The starting design is a nanobody modelled against an HRDC domain-containing protein from Anaerobutyricum.

Target: MADNVNKVTQDTIEQQRALLLSLRSKLVGQRHTLPYTIYKDEEIENLLVKQPHTIEELSKVKGFPDGGKRLKGFGEAILEVFNNTSKVKDIDVKCENGELEIVTVLRKMELF

Starting nanobody: EVQLVESGGGTVQPGGSLRLSCEVSGTNVNIVFMGWDRQAPGKQRELVATILPGGTTIYADSVKGRFAISRDKDKNTVYLEMNNLKPEDTAVYYCDVELPVRGSYSLLTSWGQGTQVTVSS

A model of the two together, with the target as the first chain:
């Protein structure tokens, strides 16, 4: 495991799981297909373990081979999940009340 | 909490264009997905378009190339540009957002009340 992976909290992982489940539902709706053809629950767990932030890193996750249709089709959307929720360490202006980083990061990233 | 107000619907002829707007308001907006769904009479609600915070977009195949979702960072507003409209696009269009709920592993989806789009000759 990379040294920086230790910074991801369980709350962050649970939020990322929820986002990947919701993203899968949207891709199912886009393509009129079945959830497992987008990615399986096991592959969601592979993503959560690896925490990819670039296409190169994503291509090293089991289920997302380099040059594959998943990377081309929705790799960028997957990466937004991880890049959207993992920038806590770069901001450092965390938690107003001592809560974990996940809440603070999501608030900052959703202000459109 | 989060409130969504859609506008811009109406009646147009085939080949016409409309621009839908959705104003999003709330004191602690923590939105992950923003988008548009639609529901035609007698049909189930279906995805039209979604935009992610970083700008990645997802479109239903039936509207790809004709519809464009965008957001205005200076306003709390998301848009749907609809071009080359067809009778099959007739539906109520709902703006939707998804946001995390504190203390939950689920996302909360909020919808507006919808705006009617009618395409008829």
């Amino acid at each position: 495991m990379a040294d920086n992976v230790n910074k991801v909290t369980q709350d962050t992982i649970e939020q990322q799981r929820a986002l990947l489940l919701s993203l899968r539902s949207k891709l199912v709706g886009q393509r009129h297909t079945l959830p497992y053809t987008i990615y399986k629950d096991e592959e969601i767990e592979n993503l959560l373990v690896k925490q990819p932030h670039t296409i190169e890193e994503l291509s090293k996750v089991k289920g997302f081979p380099d040059g594959g249709k998943r990377l081309k089709g929705f790799g960028e959307a997957i990466l937004e999940v991880f890049n959207n929720t993992s920038k806590v360490k770069d901001i450092d202006v965390k938690c107003e009340n001592g809560e974990l980083e996940i809440v603070t990061v999501l608030r900052k990233m959703e202000l459109f | 909490e989060v409130q969504l107000v859609e506008s811009g619907g109406g009646t147009v002829q085939p080949g016409g264009s409309l621009r839908l707007s959705c104003e999003v308001s709330g004191t602690n907006v923590n939105i992950v997905f923003m988008g548009w769904d639609r529901q035609a009479p007698g049909k189930q609600r279906e995805l039209v378009a979604t935009i992610l915070p970083g700008g990645t977009t997802i479109y239903a195949d039936s509207v790809k190339g004709r519809f464009a979702i965008s957001r205005d960072k200076d306003k709390n507003t998301v848009y749907l540009e609809m071009n080359n409209l067809k009778p099959e696009d007739t539906a109520v269009y709902y703006c939707d957002v998804e946001l995390p709920v504190r203390g939950s592993y689920s996302l909360l989806t909020s919808w507006g009340q919808g705006t009617q789009v009618t395409v008829s000759s």

The nanobody lies mainly across the target's helices. In CDR1, F33 rests on target L19, S22, L23 and K26, while I31 and M34 meet target F112 at the chain's end. CDR2 spans target Q30, A77 and E80, and E98 in CDR3 forms a salt bridge with target K26.

All structures and binding outcomes here come from computation, not experiment. Numbering is sequential along each chain, with no antibody scheme, and residues are the nanobody's unless marked as the target's. Each mutant is built on and compared with the reference, the best design so far.

## Mutant 1

T50 touches target K26, and L107 lies against target A18 and L19. What follows from T50→I with L107→Y?

Result: The mutant is predicted to bind far more weakly and has no reliable pose. A lost hydroxyl or an added ring could be responsible.

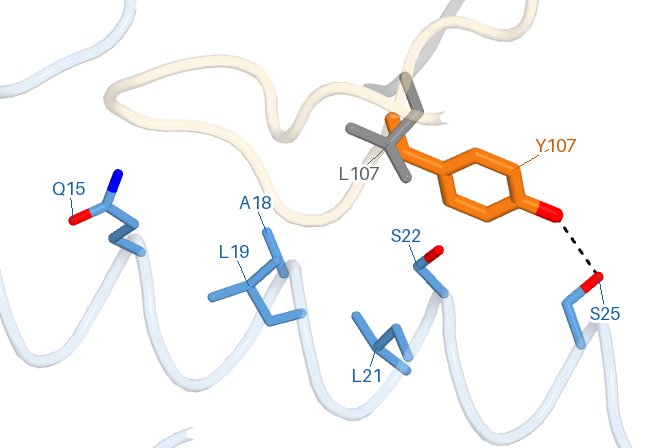
L107→Y, with the old side chain gray, the new one orange, and target residues including A18, L19 and S22 blue. Here and below, any dashes link polar atoms that lie close in one sampled model; some don't hold up in repeat predictions, and the text doesn't count them.

## Mutant 2

N30 in CDR1 touches target R107 and hydrogen-bonds to its backbone. How does N30→H fare?

Result: Predicted binding is about the same, so the reference stays. Histidine keeps the bond and also reaches target L106, M109 and E110, but extra contact alone brings no evident gain.

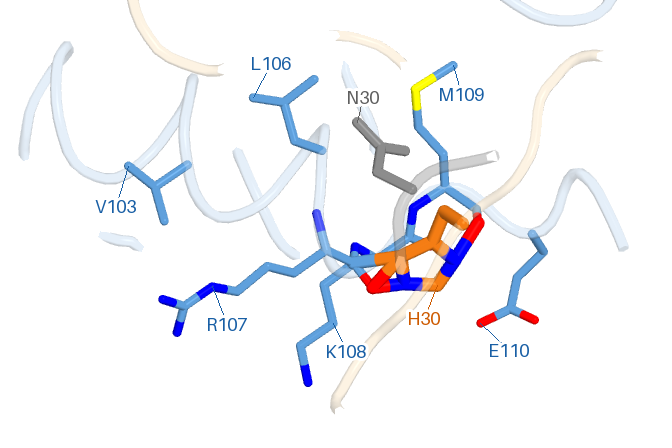
N30→H beside target L106, R107, M109 and E110.

## Mutant 3

T50 in CDR2 sits against target K26. What does T50→D do?

Result: It is predicted to weaken binding. Aspartate forms a salt bridge with target K26, but the pose shifts, bringing P53 against target N84. Burying a charge may cost more than the pairing repays.

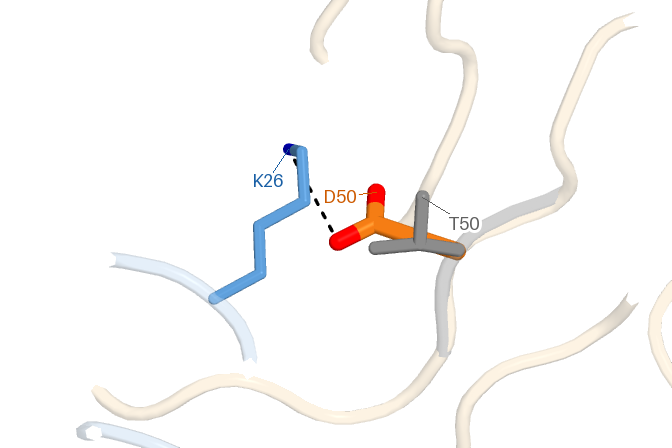
T50→D at target K26, with the old binder laid onto the new pose.

## Mutant 4

N30 bonds to the backbone of target R107, and G54 bonds through its own backbone to target E80. What about N30→P with G54→L?

Result: This is a better predicted binder and becomes the reference. P30 meets target L106 and L111, while L54 keeps the backbone bond and lies against target E80, N84 and E110. T50 gains a hydrogen bond to target Q30, though G55 and Y59 lose theirs to the target. Added nonpolar packing at either site may explain the gain.

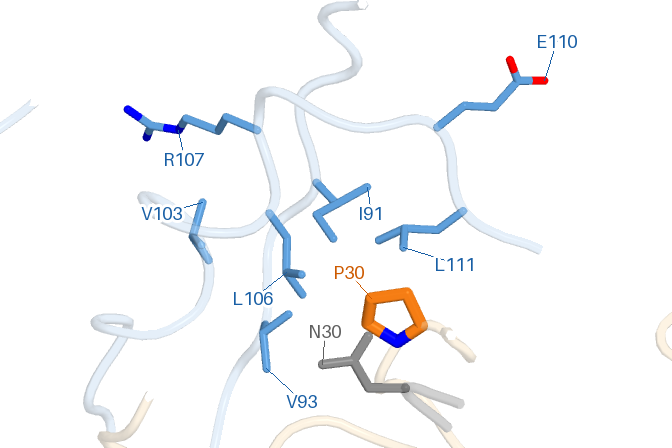
N30→P near target L106, R107 and L111.

## Mutant 5

I31 touches target F112, L52 touches target A77 and E80, and Y105 lies along target D11, E14 and Q15, hydrogen-bonding to the aspartate. How do I31→F, L52→Y and Y105→M fare together?

Result: They are predicted to weaken binding greatly, leaving no dependable pose. Crowding by the new rings or loss of the tyrosine's bond could each contribute.

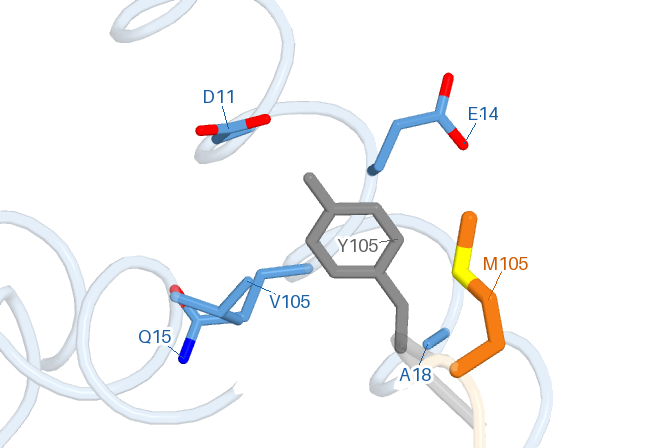
Y105→M near target D11, E14 and Q15, laid onto the reference pose.

## Mutant 6

Neither N28 in CDR1 nor S106 in CDR3 keeps in contact with the target. Do N28→T and S106→G matter?

Result: Predicted binding is essentially unchanged, and neither is kept. Both sites still lack lasting contacts, which probably explains the tolerance, although E98 now also presses against target K26.

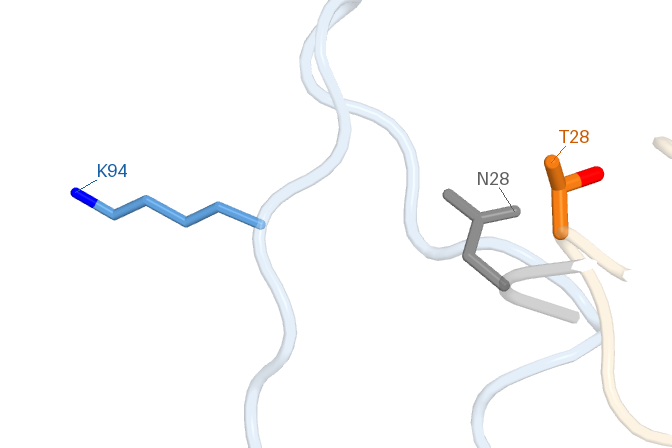
N28→T with target K94.

## Mutant 7

L52 touches target A77 and E80. G55 grazes that glutamate, while T56 hydrogen-bonds to it and touches target E76 and A77. What comes of L52→G, G55→N and T56→L?

Result: The mutant is expected to be a much weaker binder and cannot be placed with confidence. Removing both leucine's bulk and threonine's hydroxyl plausibly undoes the fit around target E80.

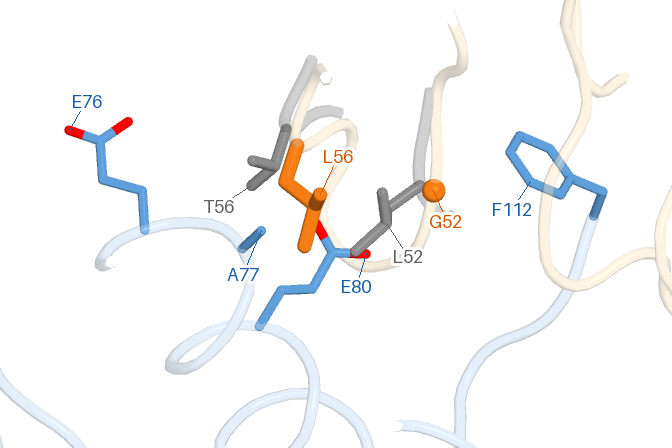
T56→L and L52→G near target E76, A77 and E80, laid onto the reference pose.

## Mutant 8

M34 is among the residues surrounding target F112. What is the effect of M34→W?

Result: The mutant is a poorer predicted binder. The pose shifts, W34 finds no stable partner, I31 loses target F112, and T50 loses its bond to target Q30. Although G55 and Y59 regain backbone bonds, tryptophan seems too bulky to replace flexible methionine.

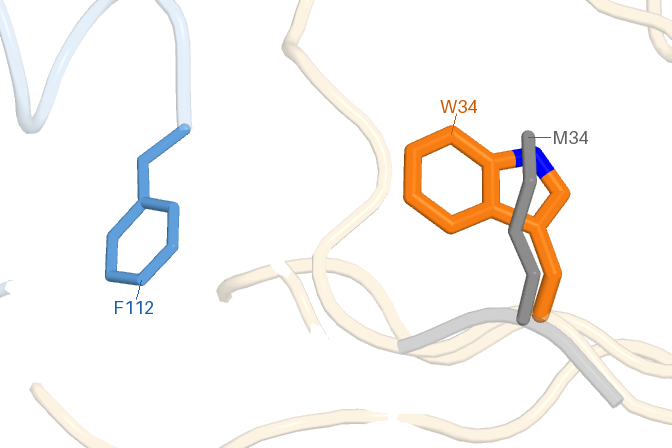
M34→W with target F112.

## Mutant 9

I58 in CDR2 rests against target L27, Q30 and A77. How does I58→S compare?

Result: It is predicted to bind far more tightly and becomes the reference. S58 hydrogen-bonds to target Q30 through backbone and side chain, framework D61 gains a backbone-to-backbone bond with the same residue, and F33 meets target L23. Removing isoleucine's branch near the backbone may let this stretch settle against the glutamine.

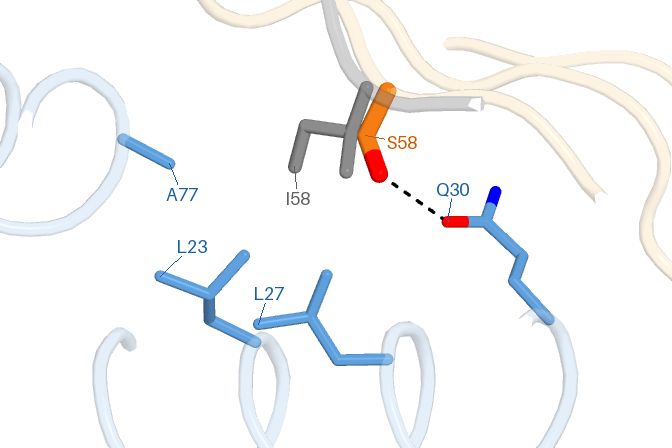
I58→S among target L23, L27, Q30 and A77.

## Mutant 10

T50 touches target K26 and hydrogen-bonds to target Q30. What happens with T50→Y?

Result: This is predicted to weaken binding sharply, and no convincing pose emerges. Taken with the aspartate mutant, it suggests a snug site suited to a small, neutral side chain.

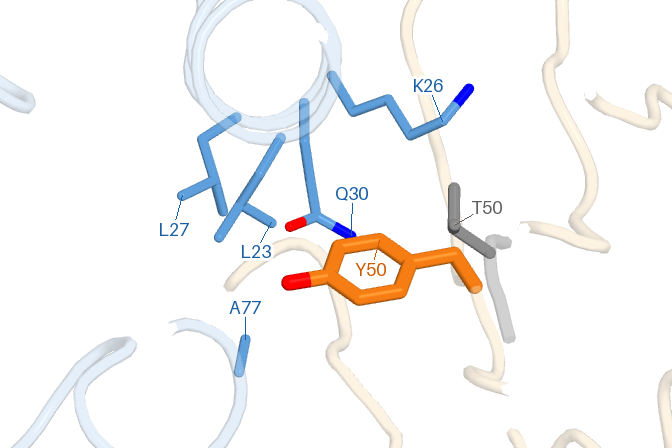
T50→Y near target K26, L27 and Q30.

## Mutant 11

S58 hydrogen-bonds to target Q30, and Y105 to target D11. What do S58→N and Y105→F do together?

Result: The mutant is a far poorer predicted binder, with an uncertain pose. Phenylalanine lacks the hydroxyl for target D11, and asparagine may fit badly at target Q30, but the effects cannot be separated.

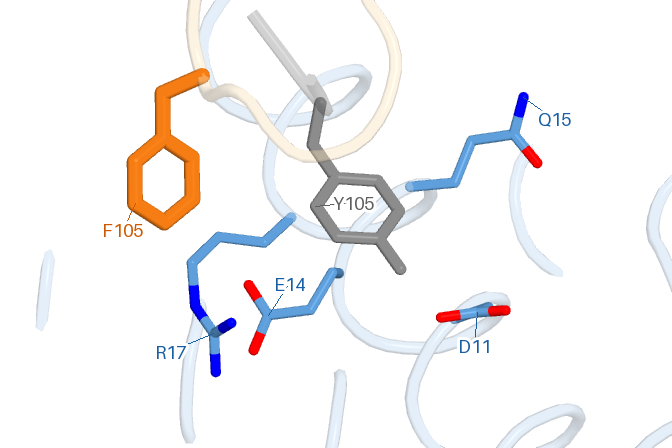
Y105→F near target D11, E14 and Q15, laid onto the reference pose.

## Mutant 12

F33 lies on target L19, L23 and K26, L54 on target E80 and N84, and Y105 on target D11, E14 and Q15. What follows from F33→V, L54→Y and Y105→M?

Result: The mutant is predicted to bind much more weakly and has no trustworthy pose. Losing the rings at 33 and 105 is a possible cause, though no substitution is isolated.

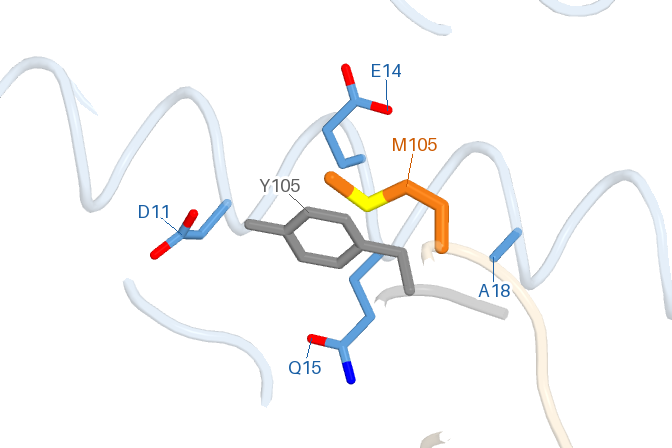
Y105→M beside target D11, E14, Q15 and A18, laid onto the reference pose.

## Mutant 13

L99 in CDR3 has no persistent contact with the target. Does L99→A matter?

Result: It is predicted to weaken binding severely, with no reliable pose. Direct contacts do not explain this; leucine may support the loop's shape in this particular design.

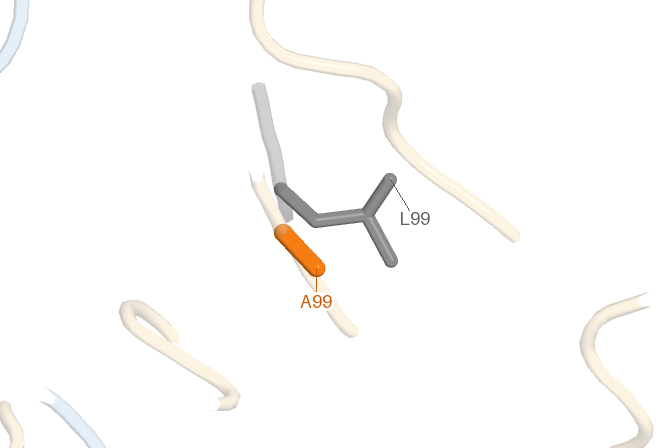
L99→A laid onto the reference pose, with no target residue close enough to draw.

## Mutant 14

F33 touches target L19, L23 and K26, L52 touches target A77 and E80, and Y59 brushes target Q30. How do F33→T, L52→D and Y59→W fare?

Result: A much weaker binder is expected. The nanobody adopts a different pose, in which none of the new residues holds the target. Lost hydrophobic packing and repulsion between D52 and target E80 are plausible causes.

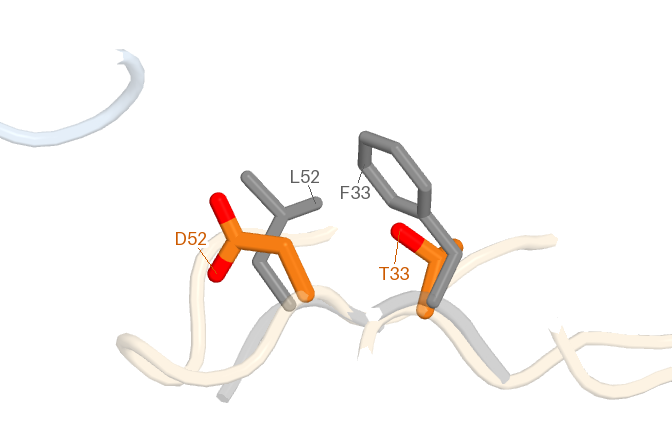
F33→T and L52→D, with the old binder laid onto the new pose and no target residue close enough to draw.

## Mutant 15

N28 still makes no lasting target contact. What does N28→T do alone?

Result: Predicted binding stays about level, and the reference is retained. Threonine likewise finds no partner, consistent with a site outside the interface.

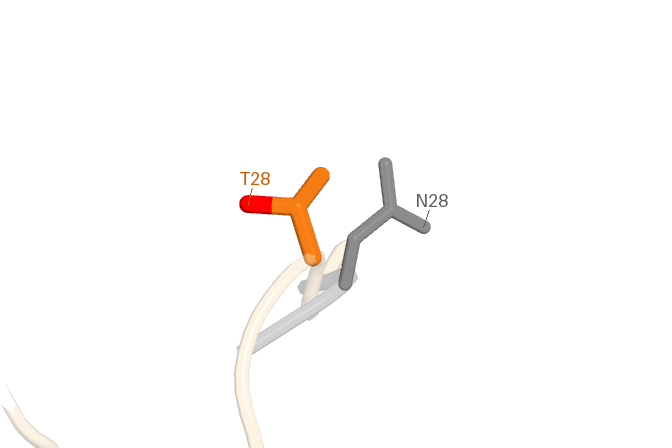
N28→T, with the old binder laid onto the new pose and no target residue near enough to show.

## Mutant 16

L52 touches target A77 and E80, S58 bonds to target Q30, and L99 has no regular target partner. What comes of L52→M, S58→L and L99→A?

Result: Together they are predicted to strengthen binding, and all enter the reference. M52 keeps the same partners. L58 retains the backbone bond to target Q30 while reaching target L27 and A77, and L107 gains contact with target L19. Leucine, branching farther out than isoleucine, may combine packing with backbone bonding, though its contribution is not isolated. A99 remains off the target, and the contacts do not explain why it is now tolerated.

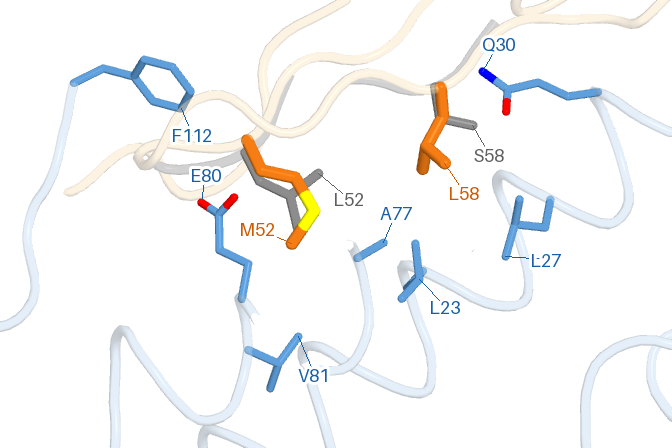
S58→L and L52→M near target L27, Q30, A77 and E80.

## Mutant 17

I51 touches target F112, while L54 lies against target E80, N84 and E110. What about I51→V with L54→G?

Result: The mutant is predicted to bind far more weakly. V51 still touches target F112, but G54 keeps only the backbone bond to target E80. Lost leucine packing seems the likelier cause, although valine may contribute.

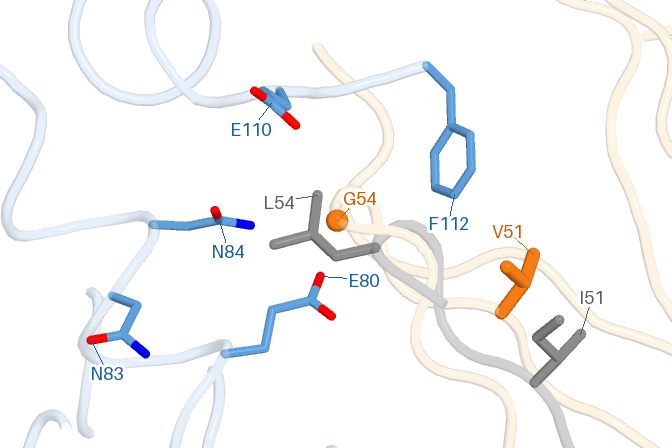
L54→G and I51→V near target E80, N84, E110 and F112.

## Mutant 18

G55 grazes target E80, and L58 touches target L27 and A77 while its backbone bonds to target Q30. How do G55→N and L58→W compare?

Result: This is a much poorer predicted binder. N55 remains marginal, and W58 meets target L27 and R31. The bonds from positions 50, 58 and 61 to target Q30 vanish, suggesting that the large ring pries this region away.

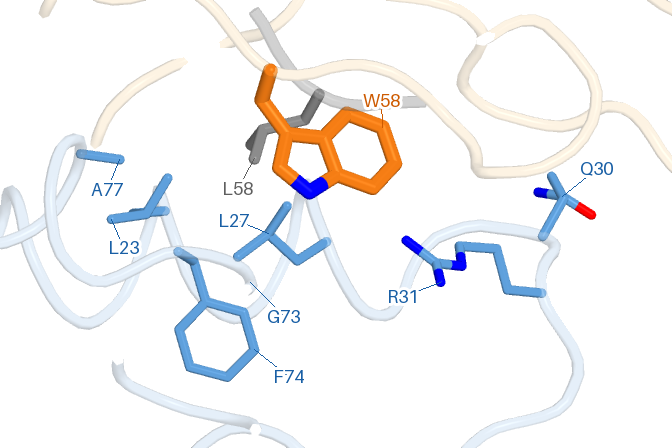
L58→W near target L27, Q30 and R31.

## Mutant 19

I31 touches target F112, and T56 touches target E76 and A77 while hydrogen-bonding to target E80. What do I31→W and T56→R do?

Result: They are predicted to weaken binding greatly, and the pose changes. R56 forms a salt bridge with target E80 in place of threonine's hydrogen bonds, while W31 has no stable contact. Either large side chain may be incompatible with the earlier fit.

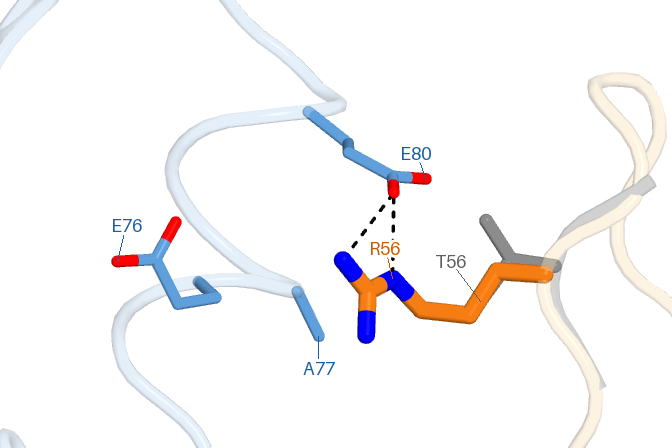
T56→R near target E76, A77 and E80, with the old binder laid onto the new pose.

## What the target wants

The best design is mutant 16, a far better predicted binder than the start, with a confidently modelled interface. It carries N30→P, L52→M, G54→L, I58→L and L99→A.

Final nanobody: EVQLVESGGGTVQPGGSLRLSCEVSGTNVPIVFMGWDRQAPGKQRELVATIMPLGTTLYADSVKGRFAISRDKDKNTVYLEMNNLKPEDTAVYYCDVEAPVRGSYSLLTSWGQGTQVTVSS

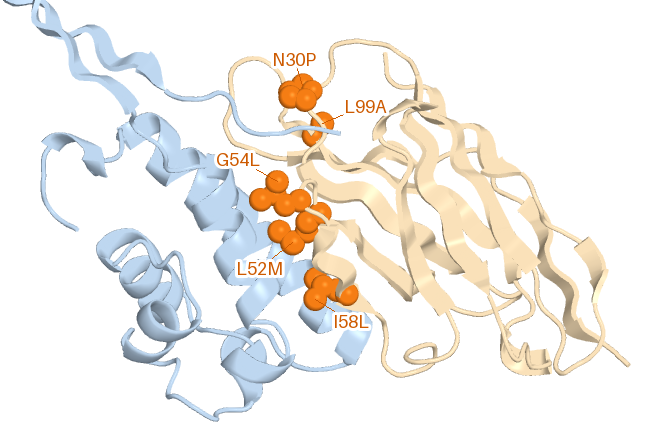
The final complex, with the target pale blue, the binder pale orange and side chains that differ from the start as orange spheres.

The predictions favor a close fit around target Q30: small, neutral T50, and serine or leucine at 58, allowing backbone bonds from positions 58 and 61. Around target A77 and E80, they favor leucine or methionine at 52, leucine at 54 and hydrogen-bonding T56.

The best models also surround target F112 with nonpolar I31, M34, I51 and P53, lay aromatic F33 across target L19, L23 and K26, pair acidic E98 with target K26, and bond Y105 to target D11. Many of these preferences rest on combined substitutions or on contacts alone.

The predictions disfavor large rings at 34 and 50, and probably at 31 and 58. They also argue against stripping side chains from 52 or 54, or adding a salt bridge at the expense of the pose. Even a position without target contact, such as 99, calls for care, since its effect depends on the rest of the design.